Target, an SCP2 domain-containing protein from Actinomycetota: MPQFLSPQWLTALNQAATQHPGLDDHQKPLTVGYRITDGPHWCIAFTPGAVQVLTDPTPDQDVWFITDRHTASQMAAGTLDPLAAIIDGSMTLGGDPRRLTENQAVADQLSSLLADVPQD

Starting nanobody, numbered sequentially along the chain: QVQLQESGGGLVQAGGSLRLSCAASGSFDLIFLMGWYRQAPGKQRELVAHSTFSGSTKYADSVKGRFTISRDNAKNTVYLQMNSLKPEDTAVYYCNALVMWYGEPAKLYWGQGTQVTVSS

The predicted pose of the binder on its target:
């Protein structure tokens, strides 16, 4: 299994992303950014019919999160609620999260994708 | 630049009801999350309930079925209806809000608190 947050882990995350349907044909593209302060940066791009993980260059992000390896690991394992992390200050939120909270299909795909990739 | 003002606290007998209000004022683009926390003497502050802009809610187990959070987005106000109050509910109740300006990191603001005392 690839090490969590390694380049190989990000490749595995992108491979898992291809199993998700992305957006409906009428929806505008949505990009969710992640920055790990002691690790990598990436984004997850949702477009009609596709979900992709992009690492370099990263596009402008509609919603973005800044956190550290520890917090990211807890969320990936499903043991930390992202809202709790934002409230306690271990994760910073920016952009416009309504694109996530108002689209349950996107929220479900994102949550499933982040939960499904194994970590060592 | 953002102020939270709680109201509605007080003294009530066990089995009684209170309704708390918290109004946000100031300059911002969006209040993504509004919530209520409480702190009894000598204890840590704990979540009571929160509500996102899109209407998703979460409650502490100890208040489920007795407390109801609601939100008026037009007034930037959150309410906590507290029914079937118990002496264990005695605490200072704090409102909080996760406030956003597009293009900037979100910030969490806290009110000054309102005392709720439930006598037996």
């Amino acid at each position: 299994m690839p090490q969590f947050l390694s380049p190989q882990w990000l490749t595995a995350l992108n491979q898992a992303a291809t199993q998700h349907p992305g957006l409906d044909d009428h929806q505008k593209p949505l990009t969710v950014g992640y920055r790990i302060t002691d690790g990598p940066h990436w984004c997850i791009a949702f477009t009609p019919g596709a979900v992709q993980v992009l690492t370099d260059p990263t596009p402008d992000q509609d919603v973005w999160f800044i956190t550290d390896r520890h917090t990211a690991s807890q969320m990936a394992a499903g043991t930390l609620d992202p809202l709790a992390a934002i409230i306690d200050g271990s994760m910073t939120l920016g952009g416009d999260p309504r694109r996530l909270t108002e689209n349950q299909a996107v929220a479900d795909q994102l949550s499933s994708l982040l939960a499904d990739v194994p970590q060592d | 630049q953002v102020q939270l003002q709680e109201s509605g606290g007080g003294l009530v007998q066990a089995g009684g009801s209170l309704r708390l209000s918290c109004a946000a004022s100031g300059s911002f683009d969006l209040i993504f999350l509004m919530g209520w926390y409480r702190q009894a003497p000598g204890k840590q502050r704990e979540l009571v309930a929160h509500s996102t802009f899109s209407g998703s809610t979460k409650y502490a187990d100890s208040v489920k079925g007795r407390f109801t959070i609601s939100r008026d987005n037009a007034k930037n106000t959150v309410y906590l209806q507290m029914n079937s109050l118990k002496p264990e509910d005695t605490a200072v109740y704090y409102c909080n809000a996760l406030v956003m300006w597009y293009g900037e990191p979100a910030k969490l603001y806290w009110g000054q608190g309102t005392q709720v005392t439930v006598s037996s």

All structures and binding outcomes here are computer predictions, not measurements.

## Design 1

What does F32V+P105Y, in the binder's CDR1 and CDR3, do to the starting baseline?

Result: It is predicted to be very harmful. In the baseline, binder Phe32 rests against target Leu93, Pro97 and Thr101, and binder Pro105 against target Trp64. The variant has no reliable modelled complex. Valine may be too short to replace the ring, but either substitution could be responsible.

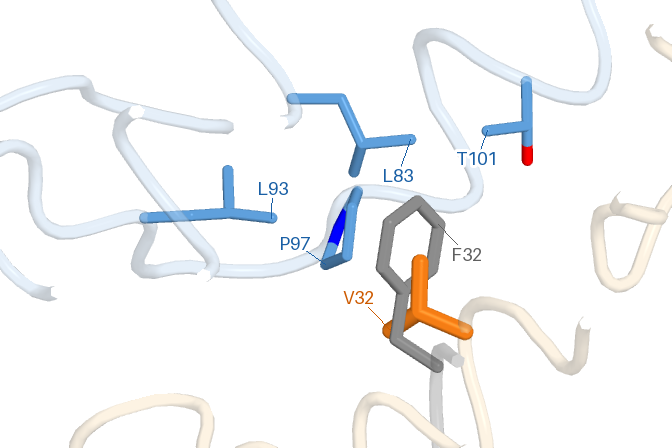
F32V beside target Leu93, Pro97 and Thr101, with the old side chain gray, the new one orange and target residues blue. Throughout, dashed lines are the polar contacts of just the one model drawn; the text counts only contacts that most of the models share.

## Design 2

How does L33F+S54N, in CDR1 and CDR2, fare?

Result: It ranks far worse and cannot be placed with confidence. Binder Leu33 originally meets target Ile87, while binder Ser54 only grazes target Thr101. Crowding by the larger phenylalanine is one possible cause.

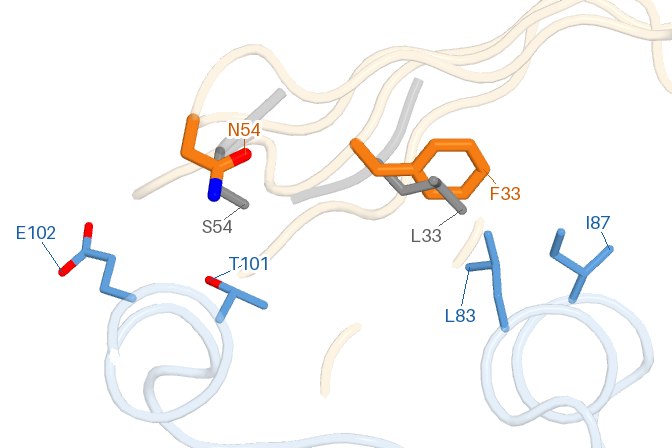
L33F+S54N with target Leu83, Ile87, Thr101 and Glu102.

## Design 3

What follows from L30G+A106V, in CDR1 and CDR3?

Result: The pair is predicted to be harmless, and the baseline stays. Binder position 30 gives up its contact with target Arg98. Binder Val106 keeps the backbone hydrogen bond to target Leu93 and adds packing there, while binder Met100 trades target Leu93 and Gly94 for Arg98. These changes may cancel out.

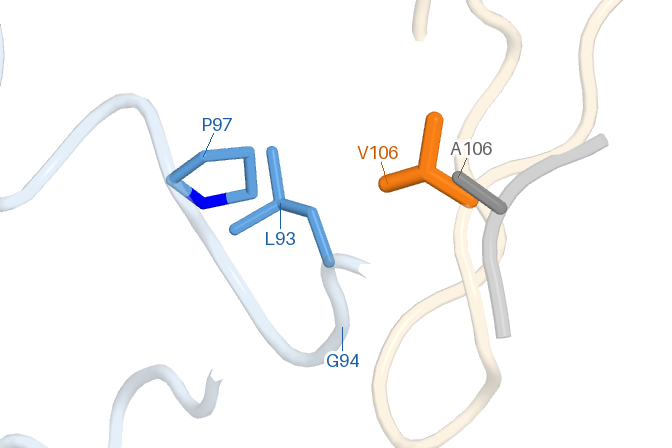
A106V with target Leu93, Gly94 and Pro97.

## Design 4

What is the effect of F32L+H50F, in CDR1 and CDR2?

Result: A large predicted loss, with no dependable binding geometry. Leucine is hydrophobic but lacks the flat face that binder Phe32 offers target Leu93 and Pro97. Binder His50, which lies against target Leu83, changes too, so the cause is not isolated.

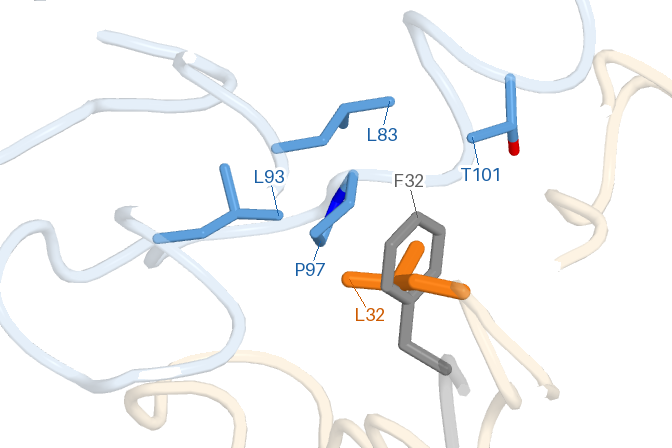
F32L with target Leu83, Leu93, Pro97 and Thr101.

## Design 5

How does L30Q+F53W, in CDR1 and CDR2, compare with the baseline?

Result: It is predicted to weaken binding greatly. Binder Leu30 and Phe53 both lean on target Arg98 in the baseline, whereas the variant's placement is uncertain. Since position 30 accepts glycine in design 3, the bulky tryptophan is the likelier problem.

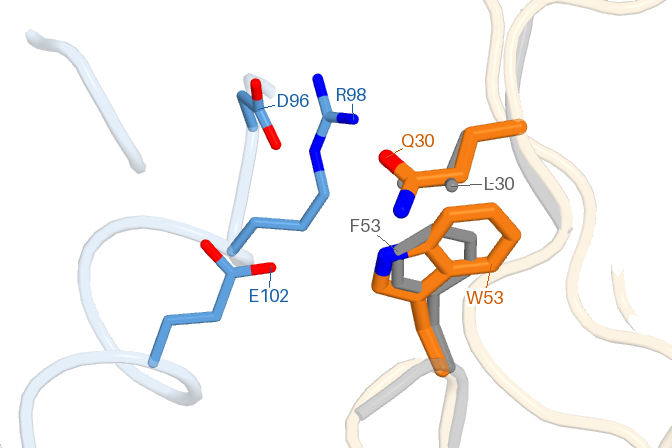
L30Q+F53W laid onto the baseline pose, near target Asp96, Arg98 and Glu102.

## Design 6

What happens with F32L+Y102L, in CDR1 and CDR3?

Result: The predicted effect is strongly negative, and no convincing complex emerges. Besides Phe32, the binder loses Tyr102, which touches target Asp96 and hydrogen-bonds to target Arg98. A leucine side chain offers neither a ring nor a polar group.

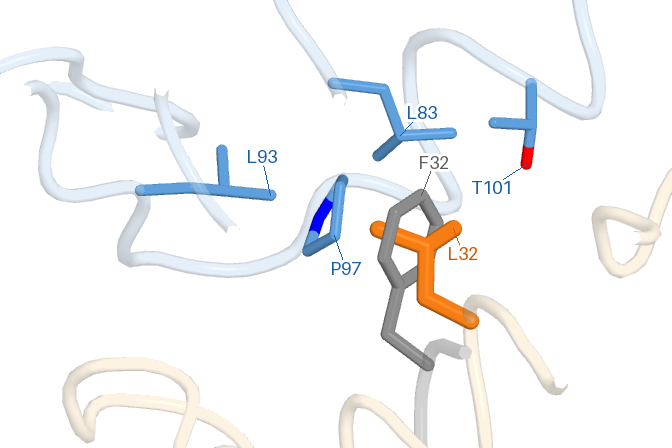
F32L near target Leu93, Pro97 and Thr101.

## Design 7

Where does F32M+S54E, in CDR1 and CDR2, rank?

Result: Far worse, with its position on the target unresolved. Flexible methionine may be a poor substitute for the rigid ring of binder Phe32, although the new charge near target Thr101 could also contribute.

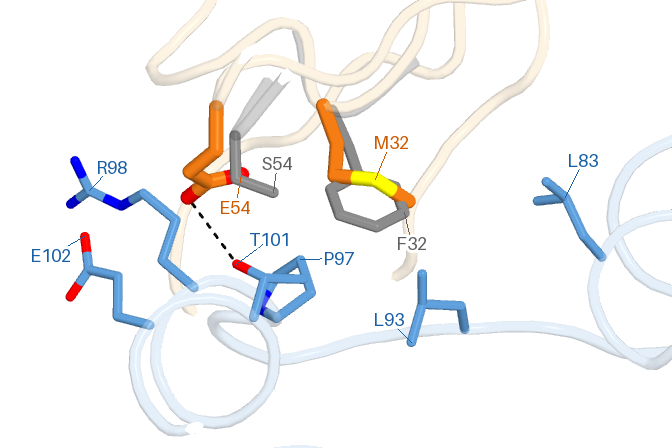
F32M+S54E with target Leu93, Pro97, Arg98, Thr101 and Glu102.

## Design 8

What does L30D+F32L, both in CDR1, do?

Result: It is predicted to be very harmful. Binder Asp30 could in principle pair with target Arg98, which the original leucine contacts, but there is no trustworthy structure to show this. Losing binder Phe32 is again the recurring suspect.

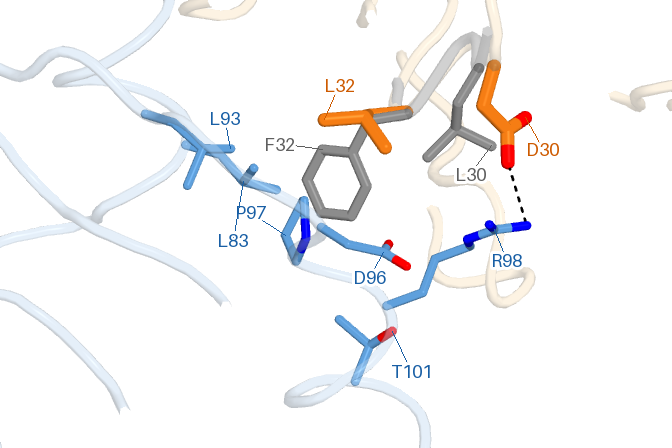
L30D+F32L with target Leu93, Asp96, Pro97 and Arg98.

## Design 9

How does F32L+Y102G, in CDR1 and CDR3, turn out?

Result: Another large predicted loss, without a settled pose. Glycine removes the binder side chain beside target Asp96 and Arg98 and may loosen the loop. Still, F32L ranks far worse whichever substitution accompanies it, which suggests that the ring matters.

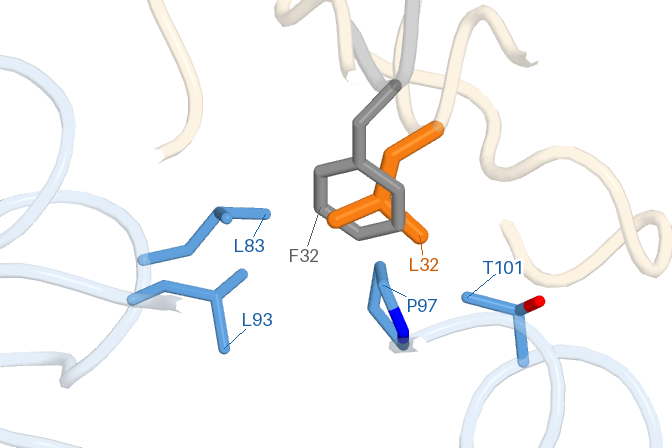
F32L among target Leu83, Leu93, Pro97 and Thr101.

## Design 10

What comes of Y102E+L108V, both in CDR3?

Result: The pair is predicted to strengthen binding and becomes the baseline. Binder Glu102 makes no lasting contact, so the tyrosine's contacts with target Asp96 and Arg98 appear dispensable. The smaller Val108 still meets target Ile87, now joined by binder Trp110. Target Leu93 gains packing from binder Ala106 but loses it from Phe32. Valine may let its neighbours settle closer, though neither substitution is tested alone.

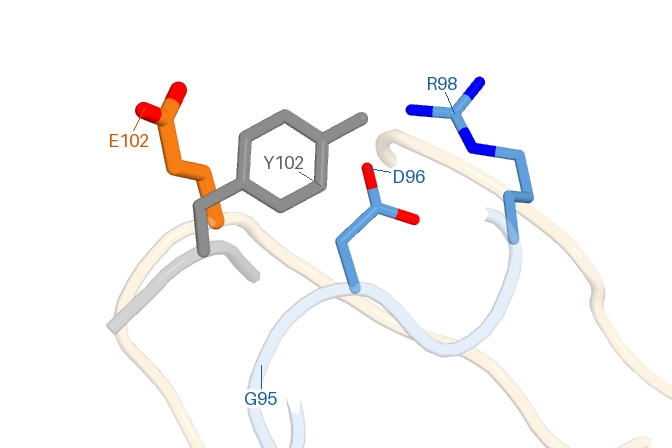
Y102E with target Gly95, Asp96 and Arg98.

## Design 11

What is the effect of L98K+E102Y, both in CDR3?

Result: The design ranks far worse, lacks a credible pose and is dropped. Tyr102 merely restores the binder's starting residue, so suspicion falls on Lys98. It replaces a leucine lying against target Ile86, and burying a charge on such a nonpolar surface is usually costly.

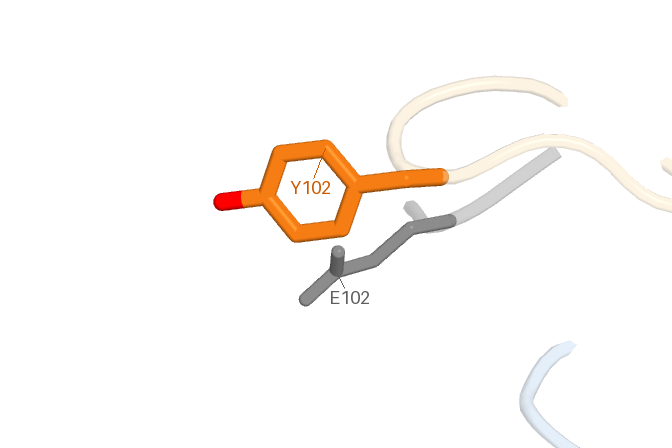
E102Y laid onto the baseline pose, with no target residue close enough to draw.

## Design 12

How does T52L+F53Y, both in CDR2, fare?

Result: It is predicted to be helpful, and both substitutions join the baseline. Binder position 52 has no stable target contact before or after, and Tyr53 only brushes target Arg98, like the phenylalanine it replaces. Binder Leu33 gains a contact with target Leu83, but contacts at the substituted positions do not explain the gain.

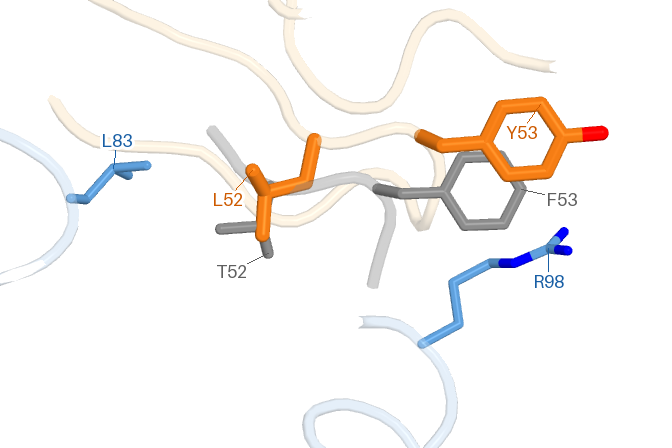
T52L+F53Y with target Leu83 and Arg98.

## Design 13

What happens with N96Y+V108P, both in CDR3?

Result: The predicted effect is strongly negative, so the baseline stays. Binder Tyr96 engages target Ile87 more fully than asparagine does, but Pro108 scarcely reaches that residue and binder Trp110 loses it. Proline may distort the backbone, or tyrosine may displace its neighbours.

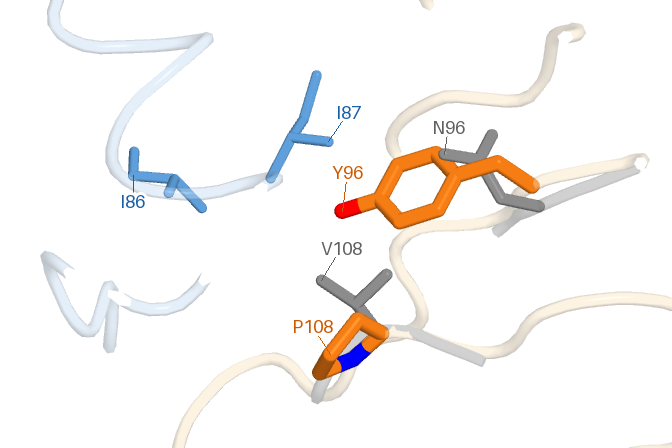
N96Y+V108P with target Ile86 and Ile87.

## Design 14

What does E104M+A106G, both in CDR3, do?

Result: A predicted gain, carried forward as the baseline. Where binder Glu104 only skims target Gly94, Met104 forms a backbone hydrogen bond with target Gly95. Binder Gly106 keeps the backbone bond to target Leu93 without alanine's packing. Binder Met100 gains target Gly94, while binder Pro105 leaves target Trp64 and Thr92. The benefit may come from closer pairing of the two backbones.

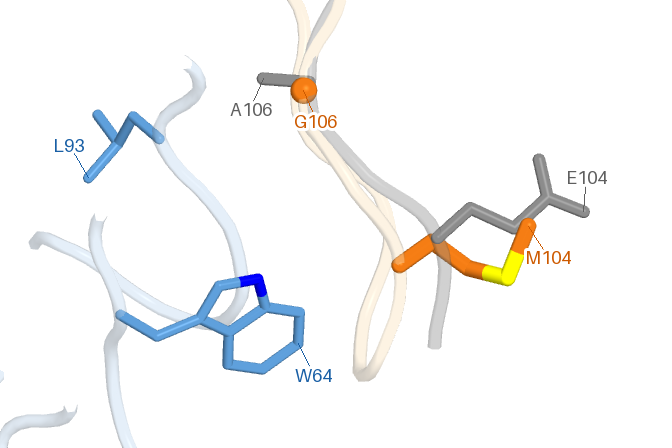
E104M+A106G with target Trp64 and Leu93.

## Design 15

How does M100L+M104I, both in CDR3, compare?

Result: It is predicted to weaken binding and is not kept. Binder Leu100 retains target Leu93 and Pro97 but misses Gly94. Binder Ile104 loses the backbone bond to target Gly95 and lightly touches target Trp64, which binder Pro105 regains. Branched side chains may hinder the loop's close approach.

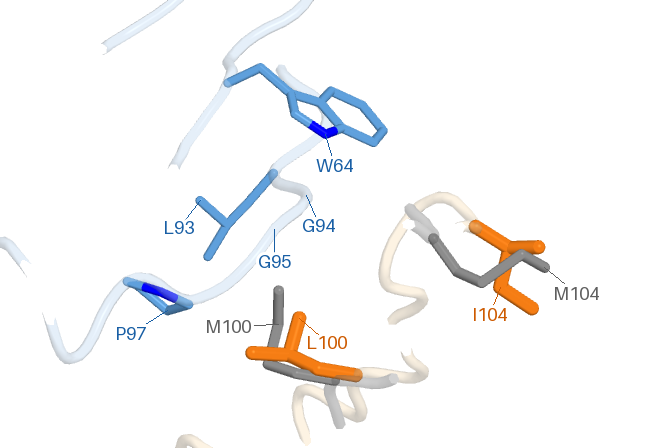
M100L+M104I with target Trp64, Leu93, Gly94, Gly95 and Pro97.

## Design 16

What follows from F32Y+V108I, in CDR1 and CDR3?

Result: It ranks worse, leaving the baseline unchanged. Binder Tyr32 keeps phenylalanine's contacts with target Leu93, Pro97 and Thr101, while binder Ile108 holds target Ile87 but loses Ile86. Binder Tyr53, which in the current baseline hydrogen-bonds to target Thr101 and Glu102, loses both bonds and its packing against Glu102. Extra bulk at either position may shift the binder.

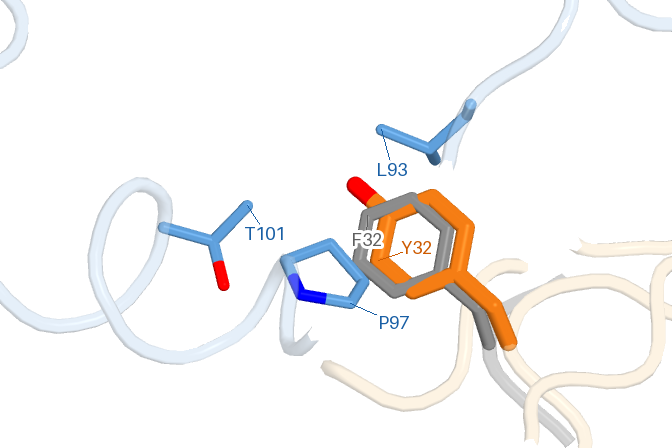
F32Y with target Leu93, Pro97 and Thr101.

## What the predictions favor

Design 14 is the best overall and ranks far better than the start, carrying T52L+F53Y+Y102E+E104M+A106G+L108V.

Its sequence: QVQLQESGGGLVQAGGSLRLSCAASGSFDLIFLMGWYRQAPGKQRELVAHSLYSGSTKYADSVKGRFTISRDNAKNTVYLQMNSLKPEDTAVYYCNALVMWEGMPGKVYWGQGTQVTVSS

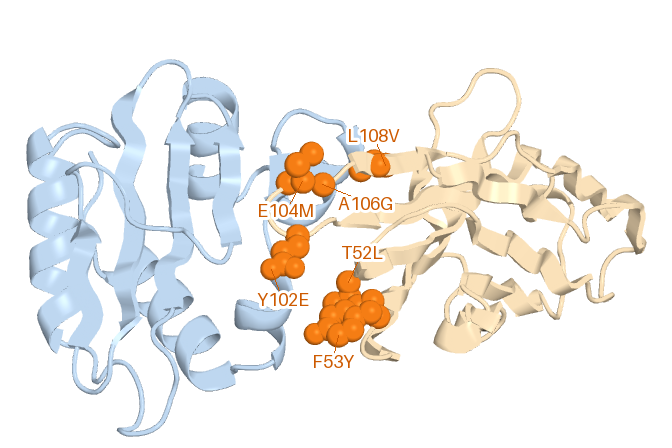
The final complex, with the target pale blue, the binder pale orange and side chains that differ from the start as orange spheres.

The predictions favor a largely hydrophobic binder surface. Binder Phe32 and Met100 cover target Leu93 and Pro97, with phenylalanine and unbranched methionine the preferred residues among those tried. Binder Leu98 and compact Val108, with framework Tyr37 and Trp110, cover the target's helical Ile86 and Ile87 patch. Binder Leu33 meets target Leu83 nearby.

Hydrogen bonds complete the modelled interface. Binder Tyr53 supplies a polar aromatic side chain for target Thr101 and Glu102, and the backbones of binder Met104 and Gly106 pair with target Gly95 and Leu93. Binder position 102 appears to need no target contact.

Because substitutions come in pairs, individual preferences remain inferences. The predictions argue most consistently against removing the ring at binder position 32. They also disfavor designs with a charge at 98, proline at 108, branched residues at 100 and 104, phenylalanine at 33 or tryptophan at 53.